# Shaping a minibinder against an Xre/MbcA/ParS-like antitoxin

The target is an antitoxin Xre/MbcA/ParS-like toxin-binding domain-containing protein, or possibly one domain of it. The site is a largely helical surface bordered by a loop near the N-terminus.

Target sequence: MLLQPIETTPSASQTPVITEEEAGALARTTVNLFRAWNLSDAEACILLGGLSARTWARWKEGQIGRIDRDLRMRMAHLMGIHKGLRYLFKDPARGYAWIRKPNDAFAGQSALDLMLRGEMADLSAMREWLDAERGAW

Starting minibinder, 89 residues: MVDIEEAARQLEELFEEYKEARKTLSSDEAKDEFVKSLVDFFRRNGVKFPPSPAFLRWAVDVFLDDPEMMDFLFEIVLILLLMFGKQNQ

Structure prediction before any mutation:
């Protein structure tokens, strides 16, 4: 068992170690988040790192299995992205619509187009971009 | 056998206490008190090893600043209670 570092004040930008039980709760929340974002099942699977359609269907039914570290980190980034959207757009519907709109800051691609590239770095970059737009550096 | 309705009532009270605390405390201070209250909430409902304080503080930071996102935090806490509470009823 690896001893955890002693941290007196965790940074707001740092994601803590996420246990398997905590990851399960986050998975349940991710289903609700993607429903609010009005994502298709295919889009959801891509954002979750290529999660299988069968596993995604089970998540939607509340049946959460084992969640590896990569997926835990993806969910944490997605929650941070959602937080950024909610701060940037007071009207939730405008934020959800914005993620699909072509954007000059993204060379004519949408935020969702960038996230659908499927890499962890695409999610972290979007989170960082949204944080910068709020002035939260 | 966790009493979900009572747990939900207790949790609603904690959210109301947070809203009241924000009238006099800074965001960070109120969130710290809320995390302490969440730990006590898990213990009162039979959970000996609640979610880590670091995870709870992170979740509070992510969700508690937006009233609409409080529903997600409420769900996370109840789901965790169900997952942990079954082992120690």
């Amino acid at each position: 068992m690896l001893l955890q570092p002693i941290e007196t004040t965790p940074s707001a930008s740092q994601t803590p170690v996420i246990t398997e039980e905590e990851a399960g709760a986050l998975a349940r929340t991710t289903v609700n988040l993607f429903r609010a974002w009005n994502l298709s099942d295919a889009e959801a699977c891509i954002l979750l790192g290529g999660l299988s359609a069968r596993t995604w269907a089970r998540w939607k039914e509340g049946q959460i299995g084992r969640i590896d570290r990569d997926l835990r980190m993806r969910m944490a980034h997605l929650m941070g992205i959602h937080k950024g959207l909610r701060y940037l757009f007071k009207d939730p519907a405008r934020g959800y619509a914005w993620i699909r709109k072509p954007n000059d800051a993204f060379a004519g691609q949408s935020a969702l187009d960038l996230m659908l590239r499927g890499e962890m770095a695409d999610l972290s970059a979007m989170r960082e971009w949204l944080d910068a737009e709020r002035g939260a550096w | 056998m966790v009493d979900i309705e009572e747990a939900a009532r207790q949790l609603e009270e904690l959210f109301e206490e947070y809203k009241e605390a924000r009238k006099t405390l800074s965001s960070d201070e109120a969130k710290d008190e809320f995390v302490k209250s969440l730990v006590d909430f898990f213990r009162r409902n039979g959970v000996k090893f609640p979610p880590s304080p670091a995870f709870l503080r992170w979740a509070v930071d992510v969700f508690l600043d937006d009233p609409e996102m409080m529903d997600f935090l409420f769900e996370i806490v109840l789901i965790l209670l169900l997952m942990f509470g079954k082992q120690n009823q």

The binder's third and fourth helices and their adjoining loops meet the target's loop around P16, its helical stretch from E21 to L33, and another from A76 to R86. Nothing here is measured: structures and outcomes alike are predictions.

Each candidate carries changes to the binder and is compared with its parent, the best design so far. Changes carry forward only when a candidate becomes the new parent.

## I76→L/M83→I

What is the verdict on I76→L/M83→I?

Strongly beneficial in the prediction, and this candidate becomes the parent. In helix 4, L76 trades isoleucine's contact with target T29 for A25 and L26, while I83 keeps target E21 and adds A25. Binder F55 also gains target I18, and F84 gains target E22. The reshaped hydrophobic face probably fits better around the target's small A25, though neither change can be credited alone.

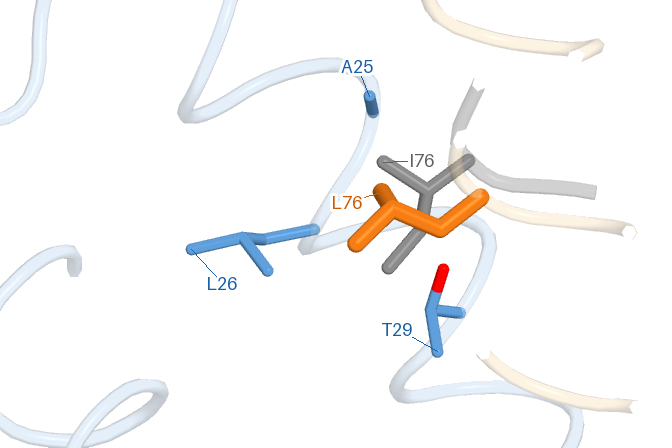
I76→L beside target A25, L26 and T29, with the old side chain gray, the new one orange and target residues blue. These views use one predicted model apiece and draw its polar contacts as dashes; the text goes by what most predictions agree on, which may be fewer bonds.

## L76→P/L80→A

Does L76→P/L80→A leave binding intact?

No, predicted binding is far worse. P76 loses target A25 and L26 and only grazes N32, while A80 keeps target A25 but loses E22. The binder also shifts on the site. Proline may distort helix 4 just as alanine removes packing surface one turn away.

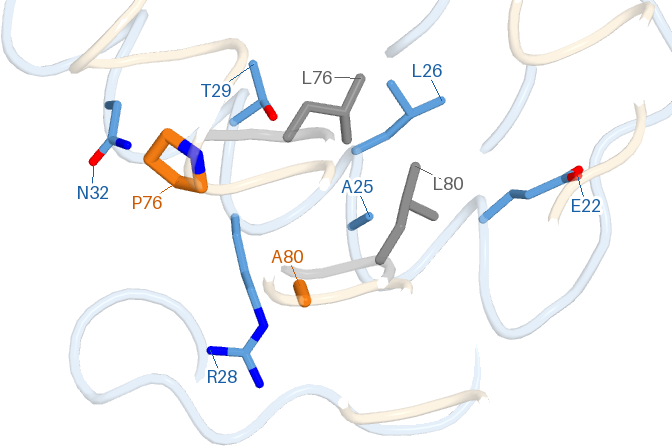
L76→P/L80→A with target E22, A25, L26 and N32.

## E33→R/I79→A/Q87→K

Does E33→R/I79→A/Q87→K make the binder stick better?

Yes, predicted binding improves, and all three changes pass into the new parent. In helix 4, K87 replaces glutamine's hydrogen bond to target E21 with packing and a salt bridge, and A79 keeps target A25 while releasing R28. Binder position 33, in helix 2, has no lasting contact either way. The charge pairing plausibly helps, but its share is unknown.

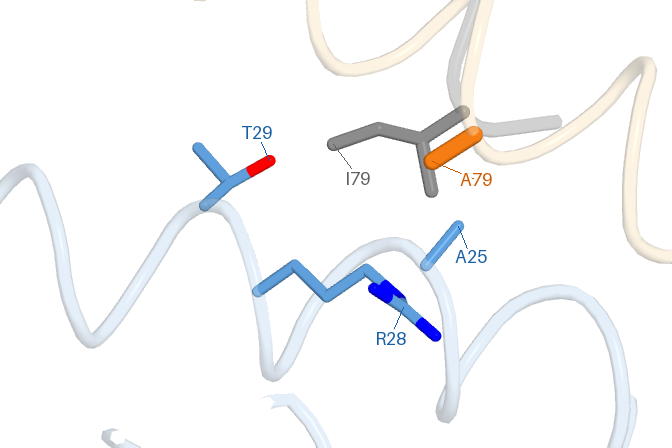
I79→A with target A25, R28 and T29.

## S52→K/W58→S/L76→W

Were the binder to carry S52→K/W58→S/L76→W, how would it fare?

Likely far worse than the parent, and it cannot be placed reliably on the target. In the parent, loop residue S52 makes a backbone hydrogen bond to target E22, and W58 in helix 3 spans target P16, L26, A76 and M79. Serine could leave that space empty, while tryptophan at 76 could crowd target A25.

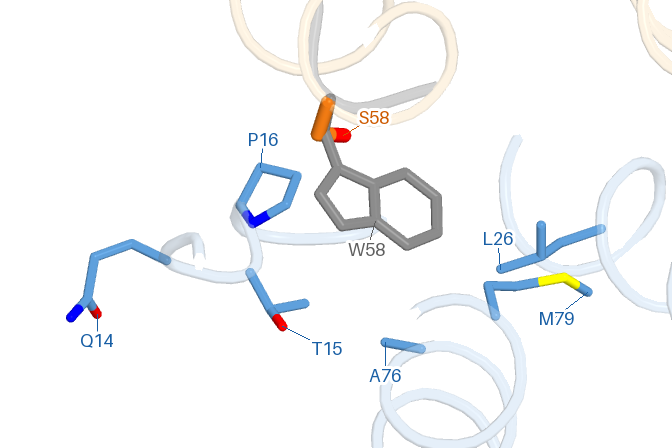
W58→S laid onto the parent's pose, with target P16, L26, A76 and M79.

## F72→L/N88→E

Does F72→L/N88→E damage the interface?

Yes, binding is predicted to suffer. F72 in helix 4 rests against target N32 and L33, whereas leucine only brushes target T29, N32 and H82. Position 88, at the end of that helix, holds no steady contact in either form. Losing the ring's reach is a plausible cause, though it is not tested alone.

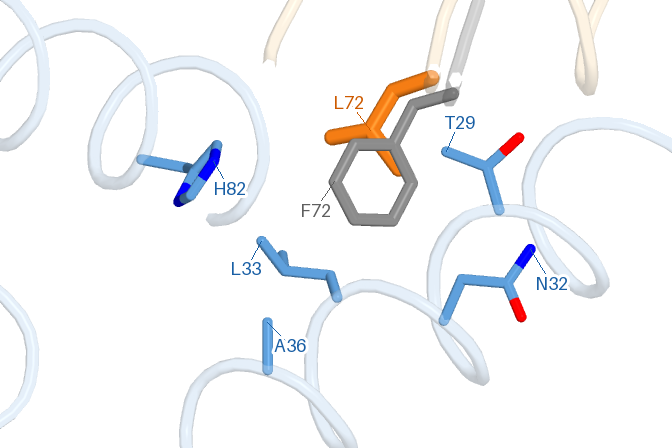
F72→L with target T29, N32, L33 and H82.

## F55→H/F84→R

What is the verdict on F55→H/F84→R?

Severely detrimental in the prediction, with no trustworthy bound arrangement. The parent's F55, in helix 3, covers target P16, I18 and E22, and its F84, in helix 4, lies against target E21 and E22. Arginine might seem to suit those glutamates, but the rings may supply nonpolar packing that this polar pair cannot replace.

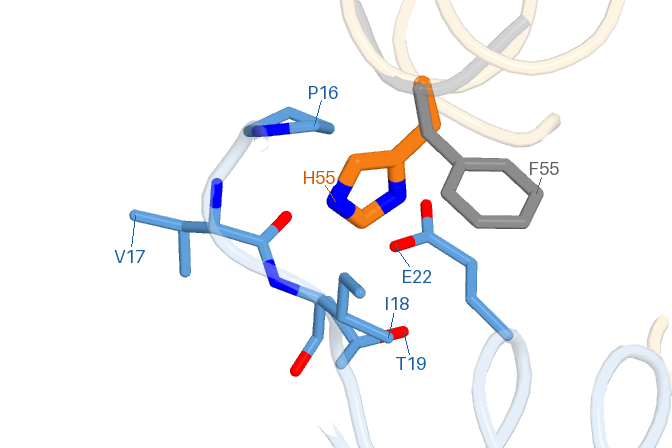
F55→H laid onto the parent's pose, with target P16, I18 and E22.

## S52→N/L76→I

Does S52→N/L76→I leave binding intact?

No, it impairs predicted binding. N52 preserves the backbone hydrogen bond to target E22. Isoleucine at 76 turns back from target A25 to T29, while binder I83 loses target A25 and F84 loses target E22. This undoes part of the first candidate's packing, suggesting that where a side chain branches matters here, although N52 may contribute.

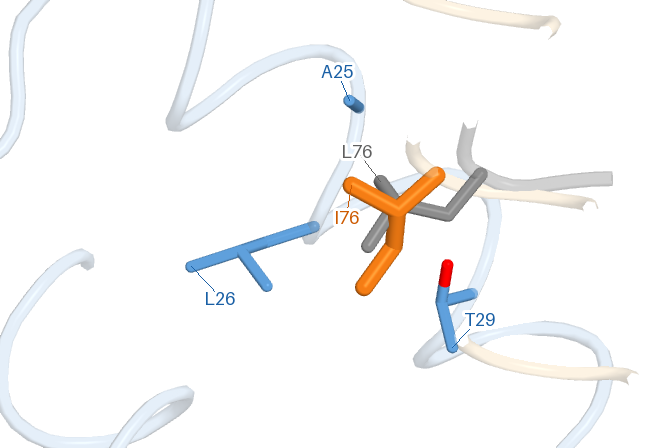
L76→I with target A25, L26 and T29.

## S52→T/A79→E

Does S52→T/A79→E give the binder a better grip?

No, predicted binding stays about level, and the parent is kept. T52 retains the hydrogen bond to target E22, as one might expect of a backbone contact. E79 touches target A25 and also reaches R28, but forms no salt bridge despite the opposite charges. Both binder positions appear to have some latitude.

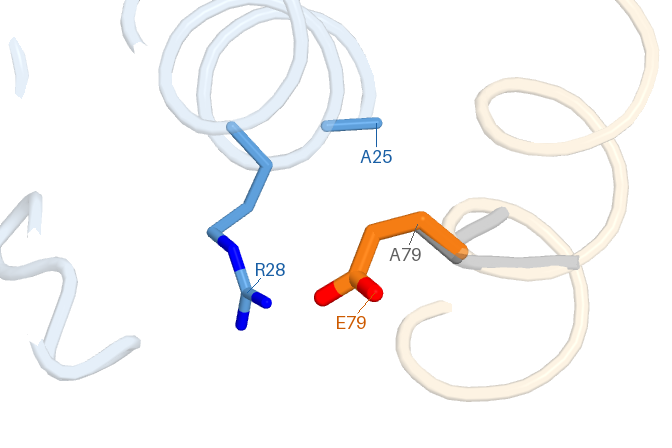
A79→E with target A25 and R28.

## F55→W/D65→E/L76→Y

How would a binder carrying F55→W/D65→E/L76→Y compare with the parent?

It is predicted to do far worse, and no dependable complex emerges. The parent's loop residue D65 only skims target Y87, but F55 sits against target P16, I18 and E22, and L76 against target A25. Bulkier side chains may overfill either spot.

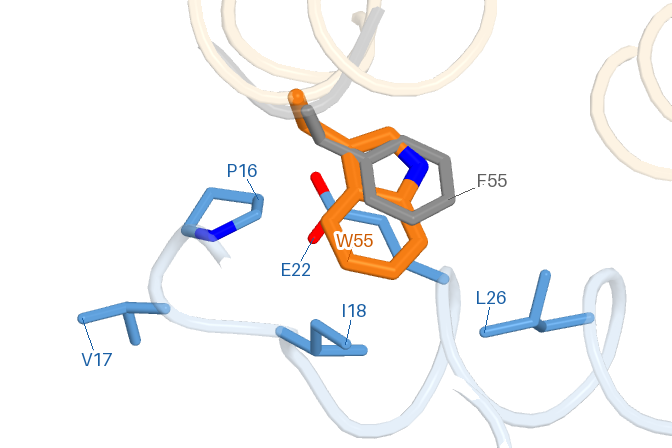
F55→W laid onto the parent's pose, with target P16, I18, E22 and L26.

## F55→I/D66→R

Does F55→I/D66→R harm the interface?

Yes, predicted binding suffers greatly, and the binder's placement is uncertain. Isoleucine is hydrophobic but lacks the flat ring that F55 lays against target P16 and I18. In the binder's loop, D66→R would replace a salt bridge to target R86 with two like charges. Either could account for the loss.

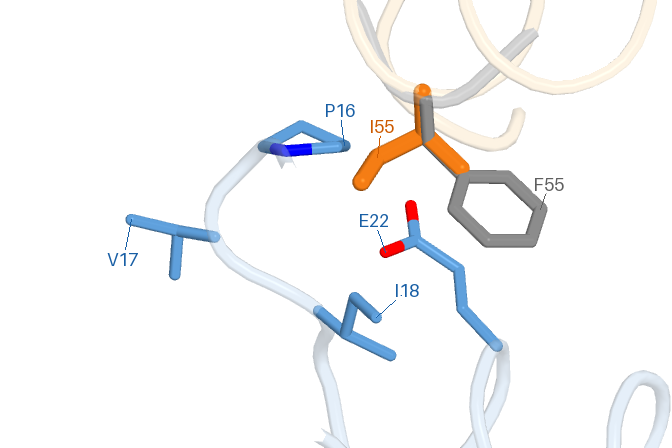
F55→I laid onto the parent's pose, with target P16, I18 and E22.

## I4→M/V62→T/N88→E

What is the verdict on I4→M/V62→T/N88→E?

Neutral in the prediction, so the parent stays. In helix 3, threonine is close to valine in shape and still meets target M79, though neighbouring F63 loses target T29. Binder positions 4, in helix 1, and 88 have no steady contact before or after. Tolerance of N88→E here adds to the suspicion about its earlier partner, F72→L.

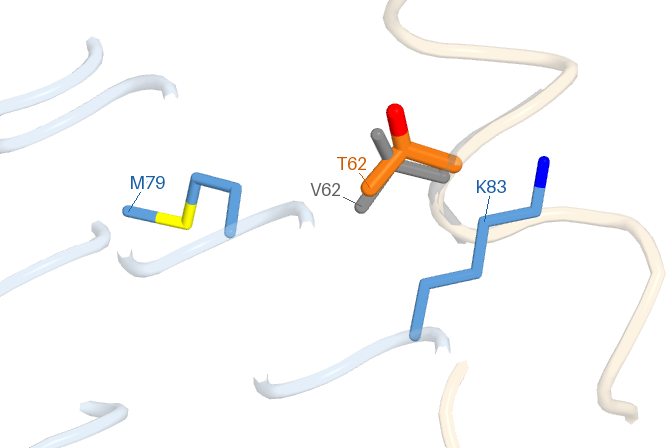
V62→T with target M79 and K83.

## F49→E/L76→I

Does binding come through F49→E/L76→I intact?

No, it is predicted to be far weaker. I76 again swaps target A25 for T29, and binder F63 loses target T29. Loop position 49 has no stable target contact with either side chain, so the contacts do not explain the size of the drop. Perhaps F49 supports the binder's own fold.

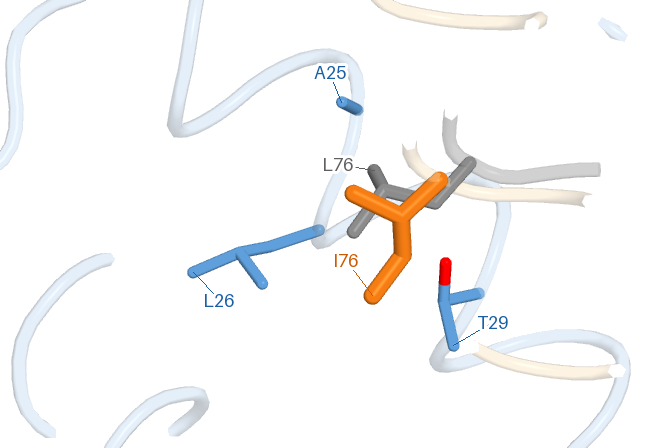
L76→I with target A25, L26 and T29.

## D65→K/L80→W

Does D65→K/L80→W make the binder stick better?

No, predicted binding is much worse. W80 keeps leucine's contacts with target E22 and A25 and adds E21, while K65 loses the faint touch on target Y87. Contacts rearrange elsewhere, with binder F55 losing target P16. The large ring may disturb the fit, or lysine may sit poorly near the target's basic K83 and R86.

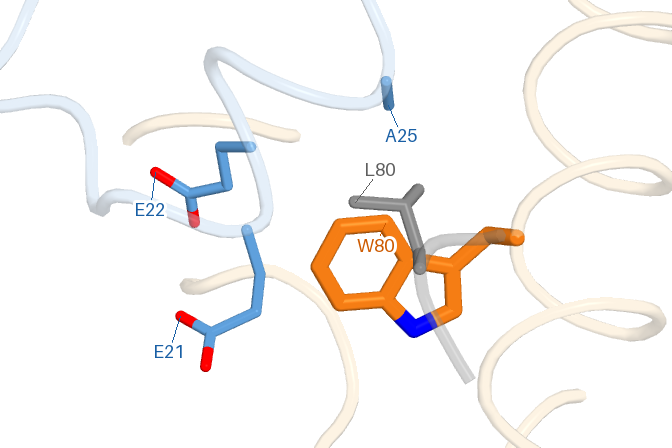
L80→W with target E21, E22 and A25.

## F55→G/D65→I/L76→D

Were the binder to carry F55→G/D65→I/L76→D, how would it fare?

Likely far worse, with no reliable docked structure. Glycine removes the ring that covers target P16 and I18, and aspartate would put a charge against the methyl group of target A25. Both seem costly, and the effect of I65 in the loop cannot be separated from them.

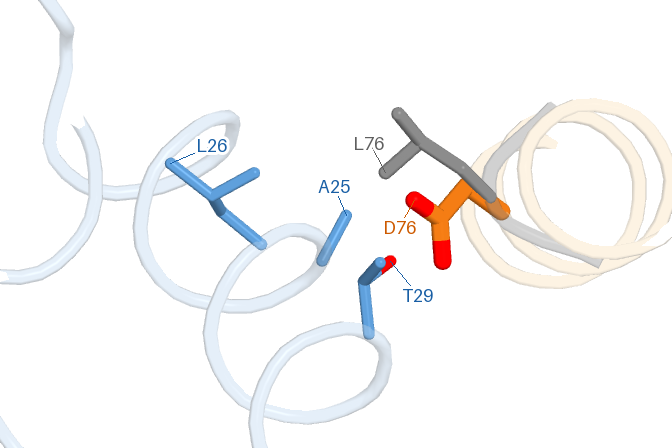
L76→D laid onto the parent's pose, with target A25, L26 and T29.

## A54→K/F55→Q/D66→F

Does A54→K/F55→Q/D66→F damage the interface?

Yes, the predicted damage is severe, and the bound geometry is unresolved. The parent's A54, in helix 3, only grazes target P16. Lysine and glutamine would bring polar groups to that nonpolar loop, while F66 cannot form the salt bridge to target R86, so two regions may weaken together.

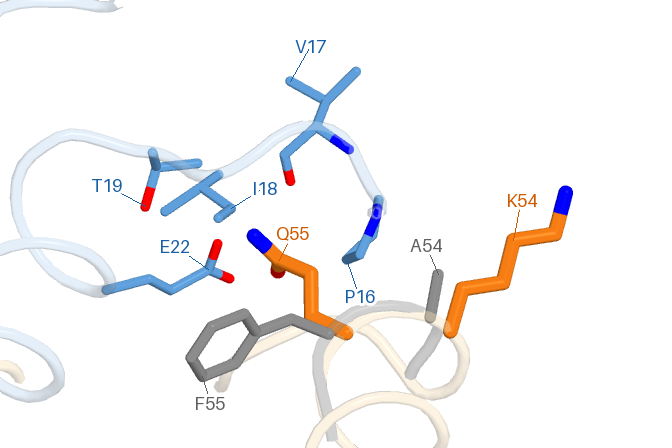
A54→K/F55→Q laid onto the parent's pose, with target P16, I18 and E22.

## F55→R/D66→Y

What is the verdict on F55→R/D66→Y?

Strongly detrimental in the prediction, again without a credible placement. Arginine could in principle pair with target E22, but it is probably a poor substitute for phenylalanine against target P16 and I18. Tyrosine also removes the negative charge facing target R86.

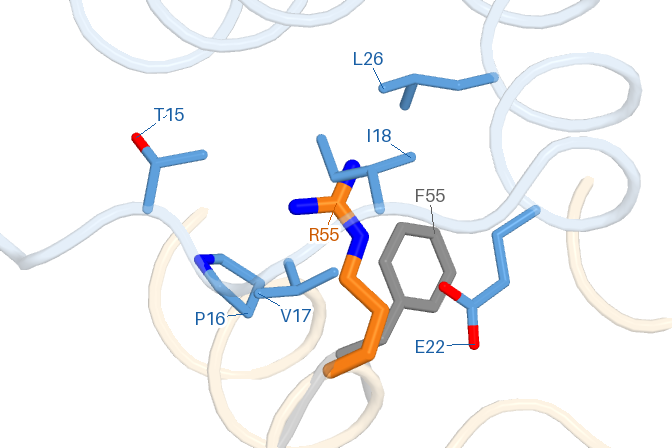
F55→R laid onto the parent's pose, with target P16, I18 and E22.

## E68→L/F72→L

Does E68→L/F72→L leave binding intact?

No, predicted binding falls steeply. In helix 4, L68 meets target P92 as glutamate does, while L72 keeps target N32 but loses L33. That modest difference does not fully explain the drop. Removing an acid near target R86 may add to the cost.

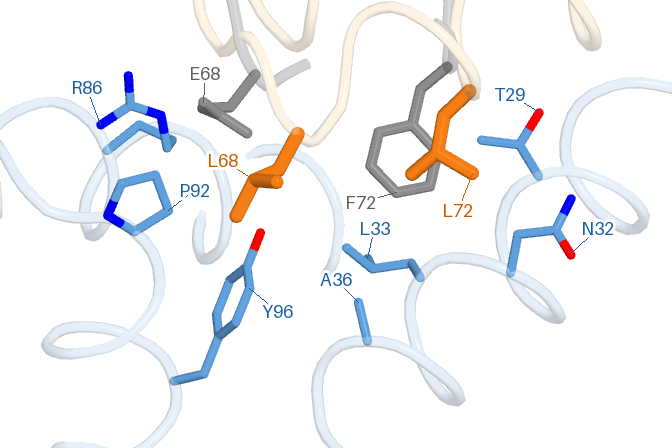
E68→L/F72→L with target N32, L33, R86 and P92.

## W58→M/D61→E/F72→S

Does W58→M/D61→E/F72→S strengthen the binder's hold?

No, predicted binding is worse. M58 keeps target P16 and M79 but loses L26 and A76, and S72 hydrogen-bonds to target N32 but loses L33. In helix 3, E61 exchanges a backbone hydrogen bond to target K83 for packing there and a hydrogen bond to target Y87. The binder shifts, and D66 loses its salt bridge to target R86. The new contacts apparently do not repay these losses.

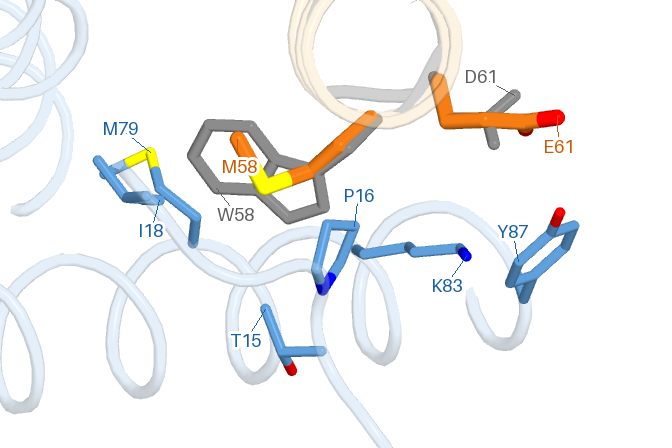
W58→M/D61→E with the parent laid onto the new pose, beside target P16, M79, K83 and Y87.

## The design with E33→R/I76→L/I79→A/M83→I/Q87→K

The best design overall is the third candidate, which inherits the changes of the first. It is predicted to bind far better than the start, with a confidently modelled interface.

Final sequence: MVDIEEAARQLEELFEEYKEARKTLSSDEAKDRFVKSLVDFFRRNGVKFPPSPAFLRWAVDVFLDDPEMMDFLFELVLALLLIFGKKNQ

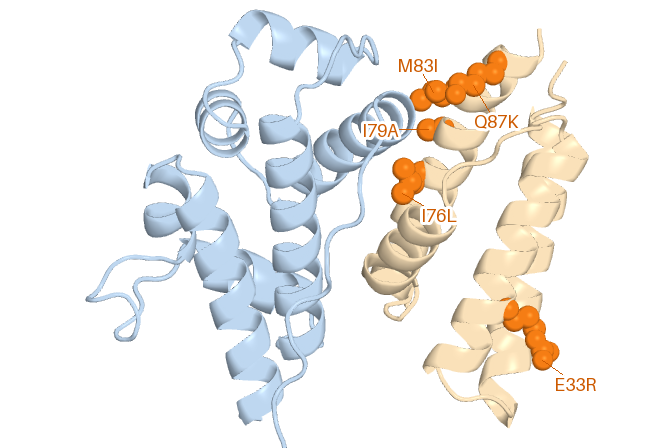
The whole final complex, with the target pale blue, the binder pale orange and side chains that differ from the start as orange spheres.

## What does this target want from a binder?

Because every candidate combines changes, preferences at single positions are inferences. The predictions favor medium-sized aliphatic side chains around target A25, supplied by binder L76, L80 and I83, with leucine preferred to isoleucine at 76. They also favor keeping the binder's aromatic residues: F55 against target P16 and I18, W58 among target P16, L26, A76 and M79, F72 against target N32 and L33, and F84 along target E21 and E22.

Around this packing, the favored design pairs charges, with binder D66 facing target R86 and binder K87 facing target E21. Threonine at binder position 52 or 62 and glutamate at 79 appear tolerated.

The predictions argue against proline, charge or large rings at binder position 76, against much smaller or larger residues at 80, and against shrinking W58 or F72. Every candidate that replaces F55 or D66 fares far worse. Binder F49 and E68 also seem worth keeping, even though their contacts do not show why.